User: The target is a transcriptional repressor from Sphingobacterium, possibly just one domain of it, and the binder is a 73-residue minibinder.

Target sequence: MKKNEADPKQKSIGEASQEALTSQVYEKLINHNFIVNKQRKIVIEGLISQEERTTAEQLWLKIYKTKKISITTVYNTLNILCRNGIAYKFYDEINQAFYMIDQTFFL

Starting design: SKEEKEIEKKIEEKLALLKELIEKFKKGKNKKKIMKEFDKVFREAMRYGEAAAEILEKNGIFDEFDEMEAELD

Predicted starting complex, target first:
Amino acid sequence: MKKNEADPKQKSIGEASQEALTSQVYEKLINHNFIVNKQRKIVIEGLISQEERTTAEQLWLKIYKTKKISITTVYNTLNILCRNGIAYKFYDEINQAFYMIDQTFFL
Amino acid sequence: SKEEKEIEKKIEEKLALLKELIEKFKKGKNKKKIMKEFDKVFREAMRYGEAAAEILEKNGIFDEFDEMEAELD
Repeated sequence: MKKNEADPKQKSIGEASQEALTSQVYEKLINHNFIVNKQRKIVIEGLISQEERTTAEQLWLKIYKTKKISITTVYNTLNILCRNGIAYKFYDEINQAFYMIDQTFFL
Repeated sequence: SKEEKEIEKKIEEKLALLKELIEKFKKGKNKKKIMKEFDKVFREAMRYGEAAAEILEKNGIFDEFDEMEAELD
């Protein structure tokens, strides 16, 4: 990731908006019969608070500073979010996988 | 291709290890230690990218992990 623009979205989600988006994510997952347990909530909240794209390992390390969570949970939750159109996965020029909340989800 | 088959073989090796760890978890000894080893092997498998995720999902690995995680909560 050499030059990324100053991301125009880096502060697009305030705390109140994060709460609303988080609730929408939980509702969508529950409506598709996914269990939204405590550990999945931790990953979802972590991803939503990101201002930049993240690898699964980067997100896991960030969360792990304050909450013990398995890296498998992080991968599984990210996969679930992508399959439900809440997040998307993409690759950079060195084929490293990144995840980010799909901007169209909260429009 | 030969490269694709080699990658699939590596993923299948990781899958076998994950299945073994699931069976050990069901036997009830050292569940937290088994989960740590599961995470390590899972992480190694996922380094092969989407091919690994697809194979693990087809084989119910994510479903089994959900069950194991719920039991430990």

How does this design sit on the target?

Reply: All structures and outcomes here are computed predictions, not measurements. The binder's second and fourth helices meet a helical stretch of the target that includes Ile71, Thr72, Thr73, Tyr75 and Asn76. Binder Phe42, Met46, Phe62 and Phe65 pack there, with polar contacts around them, while the third helix forms salt bridges to target Arg83 and Lys89. Each new design is compared with the parent, meaning the best design so far.

User: Binder Phe42, in the second helix, rests against target Thr72 and Tyr75. What does Phe42 to Ser do?

Reply: The modelled interaction gets weaker, and no reliable pose emerges. Serine is probably too small and polar to cover the surface that the ring buries.

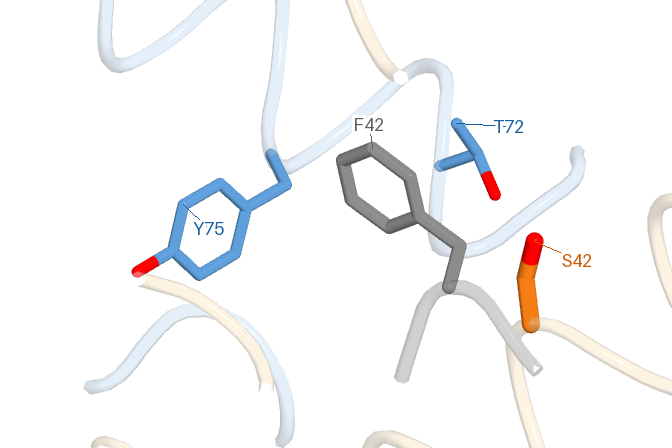
Phe42 to Ser beside target Thr72 and Tyr75, with the old side chain gray, the new one orange and target residues blue. Each close-up shows one of several predicted models, with close polar atoms joined by dashes; the discussion ignores those that don't recur across predictions.

User: The binder ends in Asp73, which only grazes target Gln39. What about Asp73 to Gln?

Reply: Predicted binding is about the same. The glutamine lies against target Asn37, but a contact at the end of a chain may be too mobile to matter.

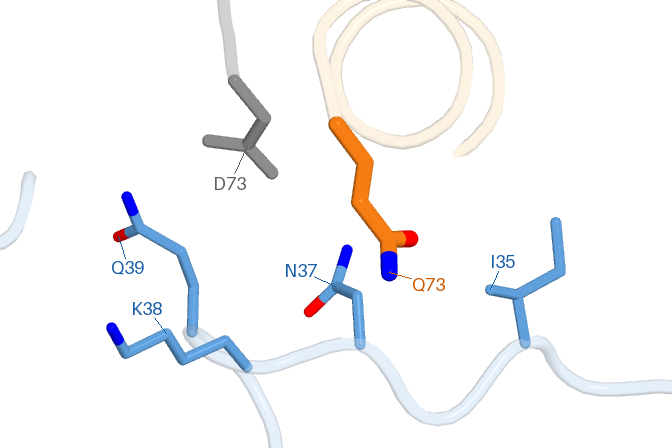
Asp73 to Gln, with target Ile35, Asn37, Lys38 and Gln39.

User: Binder Glu57, in the third helix, forms a salt bridge with target Arg83. Suppose Glu57 to Asp is combined with Asp73 to Gln, at that same terminus near target Gln39.

Reply: The modelled interaction hardly changes. Binder Gln73 again meets target Asn37, while the shorter Asp57 loses the bridge and just brushes target Asn79. Either both effects are small or they cancel.

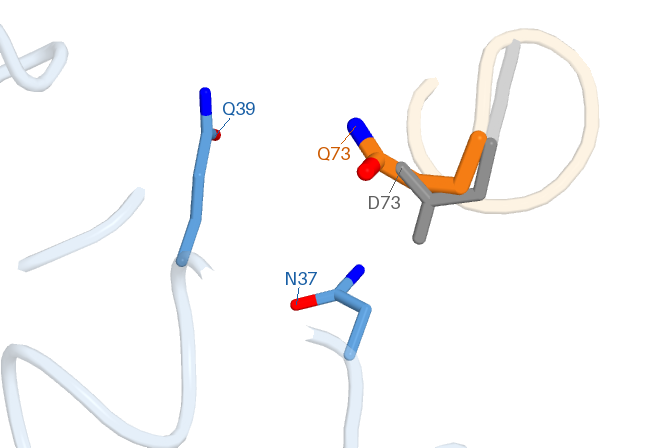
Asp73 to Gln near target Asn37 and Gln39, with the old binder overlaid on the new pose.

User: And Glu57 to Asp alone, shortening the partner of target Arg83?

Reply: Again there is no real change in predicted binding. The bridge gives way to the same faint touch on target Asn79, which suggests it contributes little. Exposed charges often gain little by pairing, since water already solvates them well.

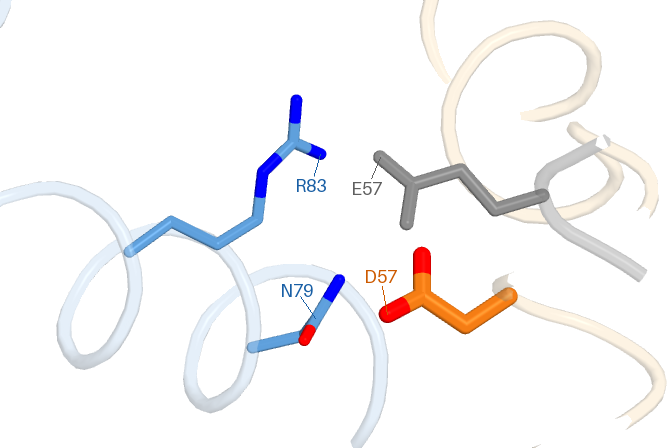
Glu57 to Asp, with target Asn79 and Arg83.

User: Binder Glu44, in the second helix, has no lasting contact with the target. How does Glu44 to Lys fare?

Reply: The modelled interaction holds steady. Lysine finds no stable partner either, which probably explains why reversing the charge is tolerated. The starting design is still the parent.

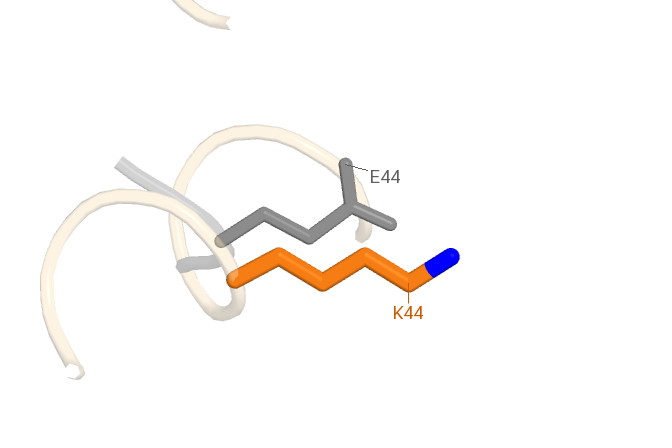
Glu44 to Lys, with no target residue near enough to draw.

User: In the same helix, binder Asp39 sits against target Ser70 and Ile71 and hydrogen-bonds to Thr72. What follows from Asp39 to His?

Reply: It is predicted to impair binding severely, leaving the binder without a dependable placement. Target Ile71 and Thr72 begin a helix, where exposed backbone NH groups suit a compact, negatively charged acceptor. A bulkier, mostly neutral histidine probably cannot fill that role.

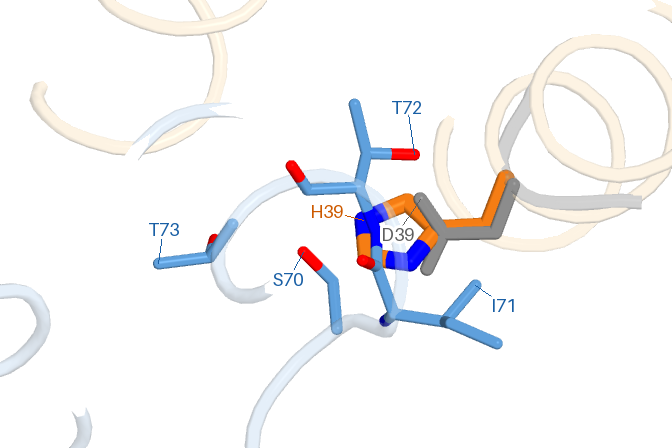
Asp39 to His overlaid on the parent's pose, with target Ser70, Ile71, Thr72 and Thr73.

User: Binder Phe65, in the fourth helix, covers target Thr72 and Thr73. What happens with Phe65 to Trp?

Reply: Predicted binding stays level. Tryptophan contacts target Ser70 and Thr72 and hydrogen-bonds to Thr73, and the backbone of binder Phe62 gains a hydrogen bond to target Asn76. The site seems to have room for a larger ring, though the new contacts bring no net benefit.

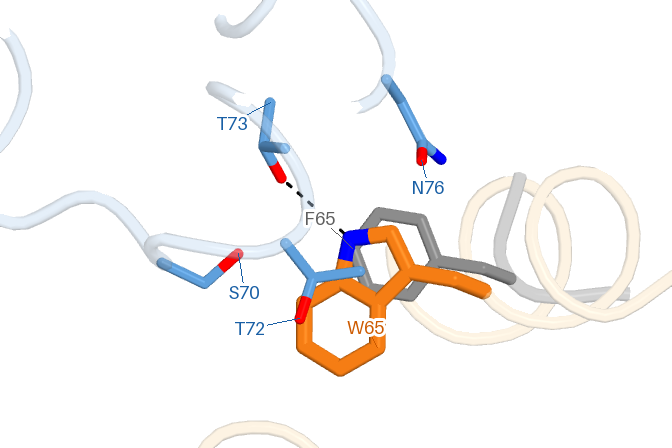
Phe65 to Trp among target Ser70, Thr72, Thr73 and Asn76.

User: Its neighbor, binder Asp66, has a salt bridge to target Arg40 and a hydrogen bond to Asn76. What about Asp66 to Leu?

Reply: The modelled interaction gets weaker, and the pose becomes uncertain. Leucine's side chain cannot hydrogen-bond, so it likely crowds these polar target groups without satisfying them.

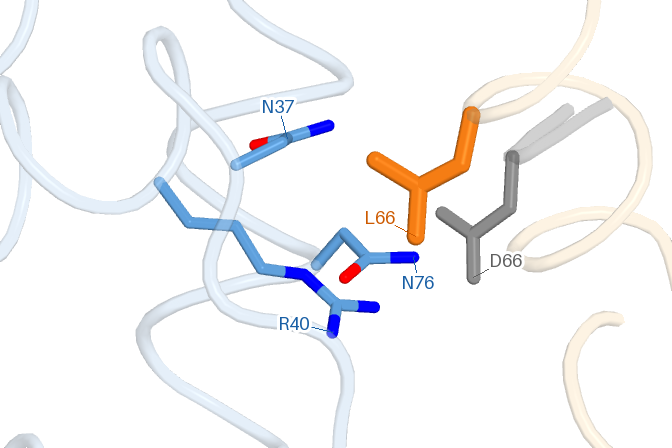
Asp66 to Leu, with target Asn37, Arg40 and Asn76.

User: Binder Arg43, in the second helix, lies on target Ile71 and forms a salt bridge with the target's Glu57. Binder Ala51, in the third helix, makes no steady contact. What do Arg43 to His and Ala51 to Met do together?

Reply: The pair is predicted to improve binding, and this design becomes the parent. His43 hydrogen-bonds to target Glu57 and still packs against Ile71, while Met51 stays off the target. The binder's own Glu57 loses its bridge to target Arg83. A compact ring may fit better than a flexible arginine, but methionine could also act within the binder, so neither replacement can be credited alone.

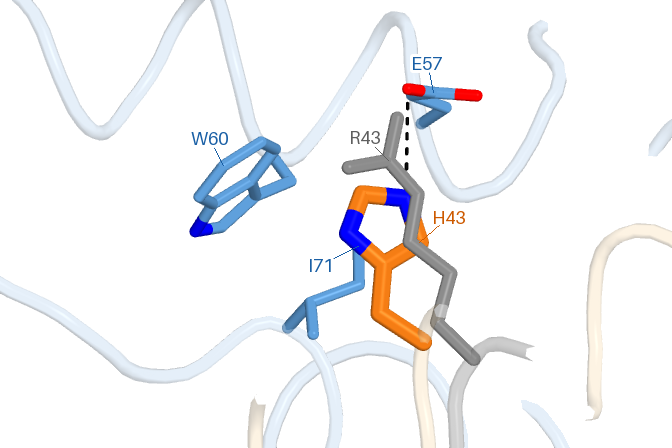
Arg43 to His, with target Glu57, Trp60 and Ile71.

User: In this parent, binder Glu57 hydrogen-bonds to target Asn79. What does Glu57 to Asp do here?

Reply: It leaves the modelled interaction much as it is, so the parent stays. Asp57 has no persistent target contact, binder Asp63 gains a salt bridge to target Arg83, and binder Phe62 stops packing on target Asn76. This edge seems able to trade contacts at little cost.

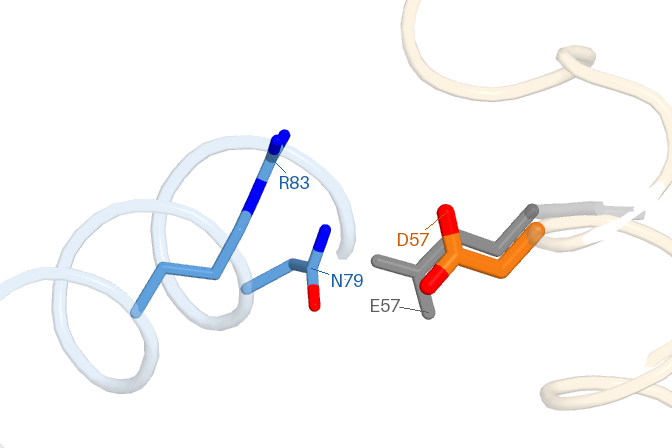
Glu57 to Asp in the updated parent, with target Asn79 and Arg83.

User: Binder Asp66 still pairs with target Arg40 and Asn76. How about Asp66 to Ser?

Reply: The modelled interaction gets stronger, and Ser66 is carried forward. Serine hydrogen-bonds to both target residues. Taken with the leucine result, this suggests that the site needs a polar group but no charge, and a small hydroxyl may cost less to pull out of water than a carboxylate.

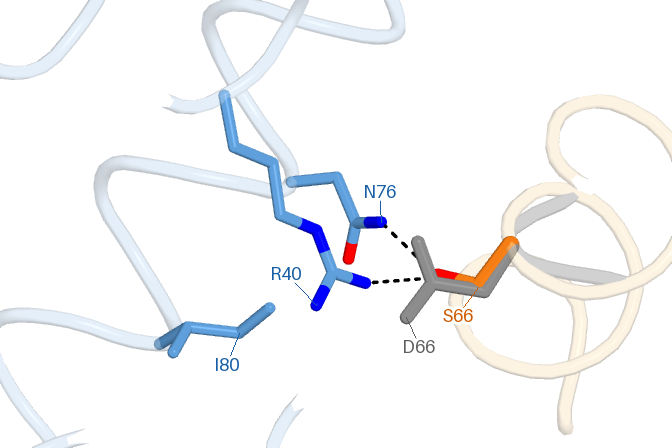
Asp66 to Ser, with target Arg40, Asn76 and Ile80.

User: With Ser66 beside it, binder Phe65 still lies over target Thr72 and Thr73. What does Phe65 to Trp give now?

Reply: No appreciable shift in predicted binding, so phenylalanine stays. Tryptophan packs against target Ser70, Thr72 and Asn76 and hydrogen-bonds to Thr73. Either aromatic ring apparently covers this patch well enough.

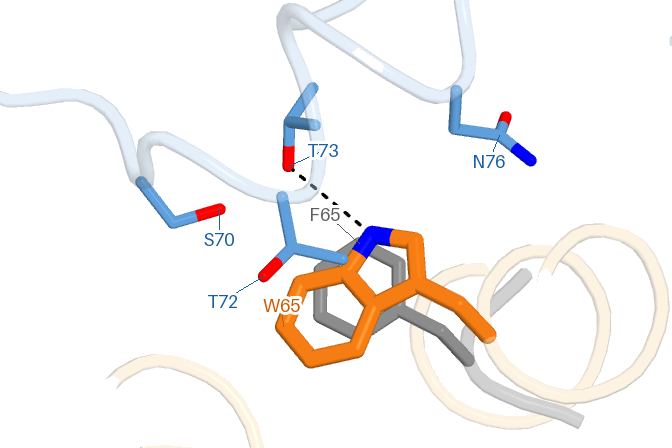
Phe65 to Trp in the Ser66 parent, with target Ser70, Thr72, Thr73 and Asn76.

User: And Phe65 to Arg, over those same target threonines?

Reply: The modelled interaction gets far weaker, with no trustworthy pose. Arginine is large too, so size alone seems insufficient. The threonines' methyl groups probably suit a broad nonpolar face better than a flexible, charged chain.

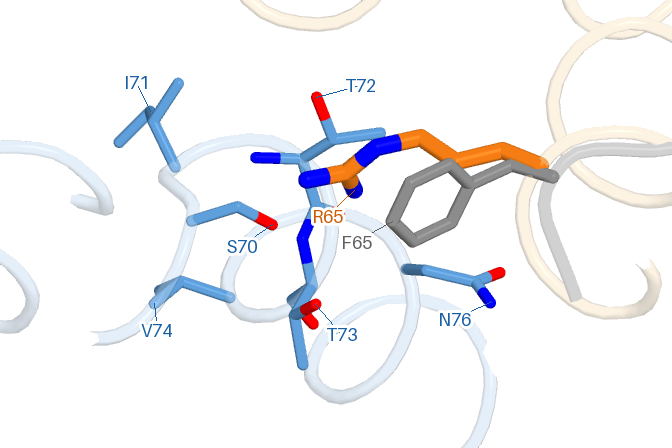
Phe65 to Arg overlaid on the parent's pose, with the target stretch from Ser70 to Val74, plus Asn76.

User: Binder His43 hydrogen-bonds to target Glu57 and now packs against Trp60 as well as Ile71. Binder Met46, a turn along the helix, touches target Tyr75. What about His43 to Phe with Met46 to Phe?

Reply: Together they are predicted to impair binding greatly, and the complex has no convincing arrangement. Phe43 cannot hydrogen-bond to target Glu57, and a rigid Phe46 may crowd target Tyr75. Either or both could be responsible.

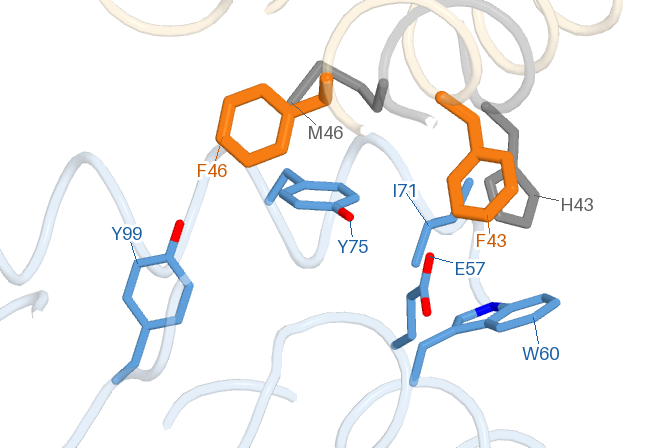
His43 to Phe and Met46 to Phe, with target Glu57, Trp60, Ile71, Tyr75 and Tyr99.

User: Binder Glu50, in the third helix, reaches the target's strands, forming a salt bridge with Lys89 and both packing and hydrogen-bonding with Tyr91. What is the effect of Glu50 to Lys?

Reply: This replacement is predicted to improve binding and joins the parent. Lysine gives up the bridge and the hydrogen bond, and lies against target Tyr91 and Asn95. Its long hydrocarbon stem may suit the tyrosine ring, although the contacts do not fully explain why that outweighs the losses.

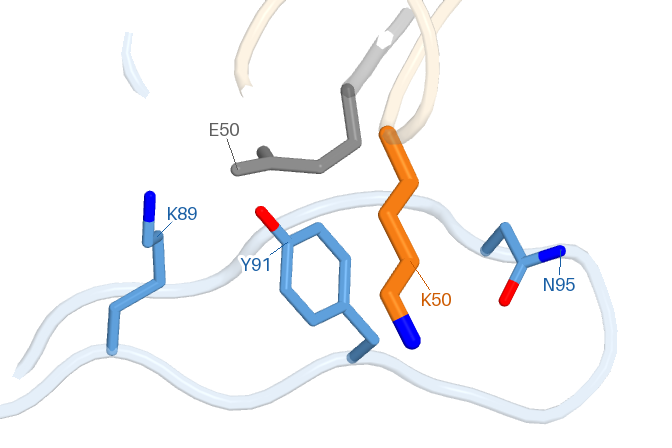
Glu50 to Lys, with target Lys89, Tyr91 and Asn95.

User: Further along that helix, binder Ala53 makes only glancing contact with target Tyr91. What about Ala53 to Leu?

Reply: The modelled interaction gets stronger, making this design the parent. Leucine packs against target Tyr75, and binder Lys50 gains a backbone-to-backbone hydrogen bond with target Asn95. The larger nonpolar side chain probably fills space that alanine leaves open and helps seat the helix.

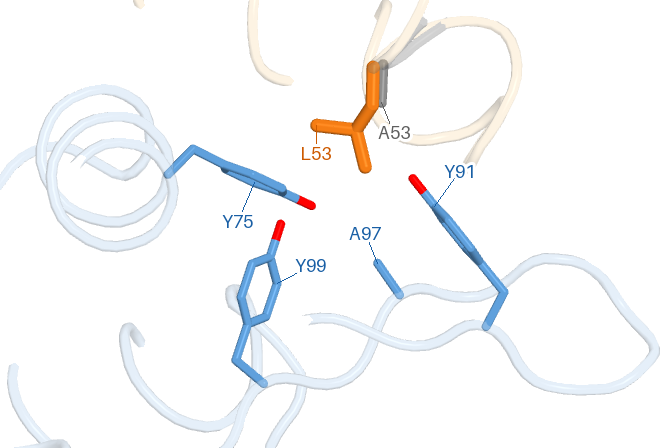
Ala53 to Leu among target Tyr75, Tyr91, Ala97 and Tyr99.

User: Binder Lys50 now has that backbone bond and its packing on target Tyr91 and Asn95, while binder Glu57 just skims target Asn79, Arg83 and Lys89. What do Lys50 to Phe and Glu57 to Gln do together?

Reply: They are predicted to impair binding, so neither is kept. Phe50 still packs on target Tyr91 and Asn95 but lacks the backbone bond, and Gln57 hydrogen-bonds to target Asn79. The lost bond may matter, but so may removing a negative charge near target Arg83 and Lys89, and this design cannot separate the two.

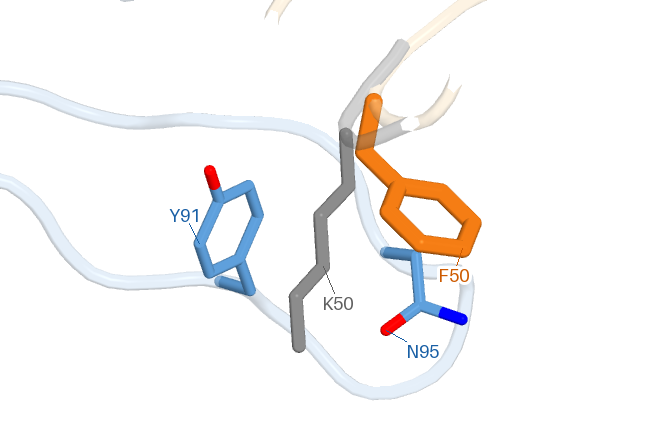
Lys50 to Phe, with target Tyr91 and Asn95.

User: Which design is best overall?

Reply: It is the one carrying Arg43 to His, Glu50 to Lys, Ala51 to Met, Ala53 to Leu and Asp66 to Ser. Its modelled interaction is far stronger than the starting design's, and its interface is predicted with confidence.

Final design: SKEEKEIEKKIEEKLALLKELIEKFKKGKNKKKIMKEFDKVFHEAMRYGKMALEILEKNGIFDEFSEMEAELD

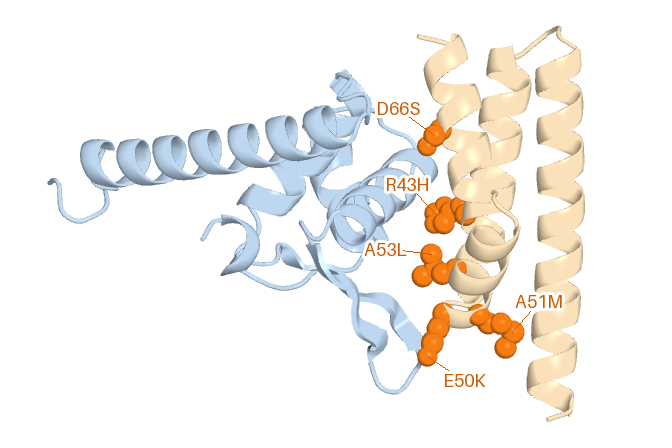
The whole final complex, with the target pale blue, the binder pale orange and side chains that differ from the start as orange spheres.

User: So what does this target want from a binder?

Reply: The predictions favor nonpolar cover over target Thr72, Thr73 and Tyr75, with aromatic rings at binder positions 42 and 65 and leucine at 53. Binder Phe38, Met46 and Phe62 extend that cover, though none is tested alone.

Around it they favor compact polar side chains. Binder Asp39 hydrogen-bonds to target Thr72 and to the backbone at the start of that helix, and Ser66 engages target Arg40 and Asn76. Binder His43, favored together with Met51, lies against target Trp60 and Ile71. At the strands, binder position 50 does better with lysine than glutamate, packing on target Tyr91 and Asn95.

The replacements tried singly at binder positions 44, 57 and 73 make little predicted difference, and several starting salt bridges appear dispensable. The predictions advise against histidine at binder position 39, serine at 42, arginine at 65 and leucine at 66, and against the pairings of Phe43 with Phe46 and Phe50 with Gln57.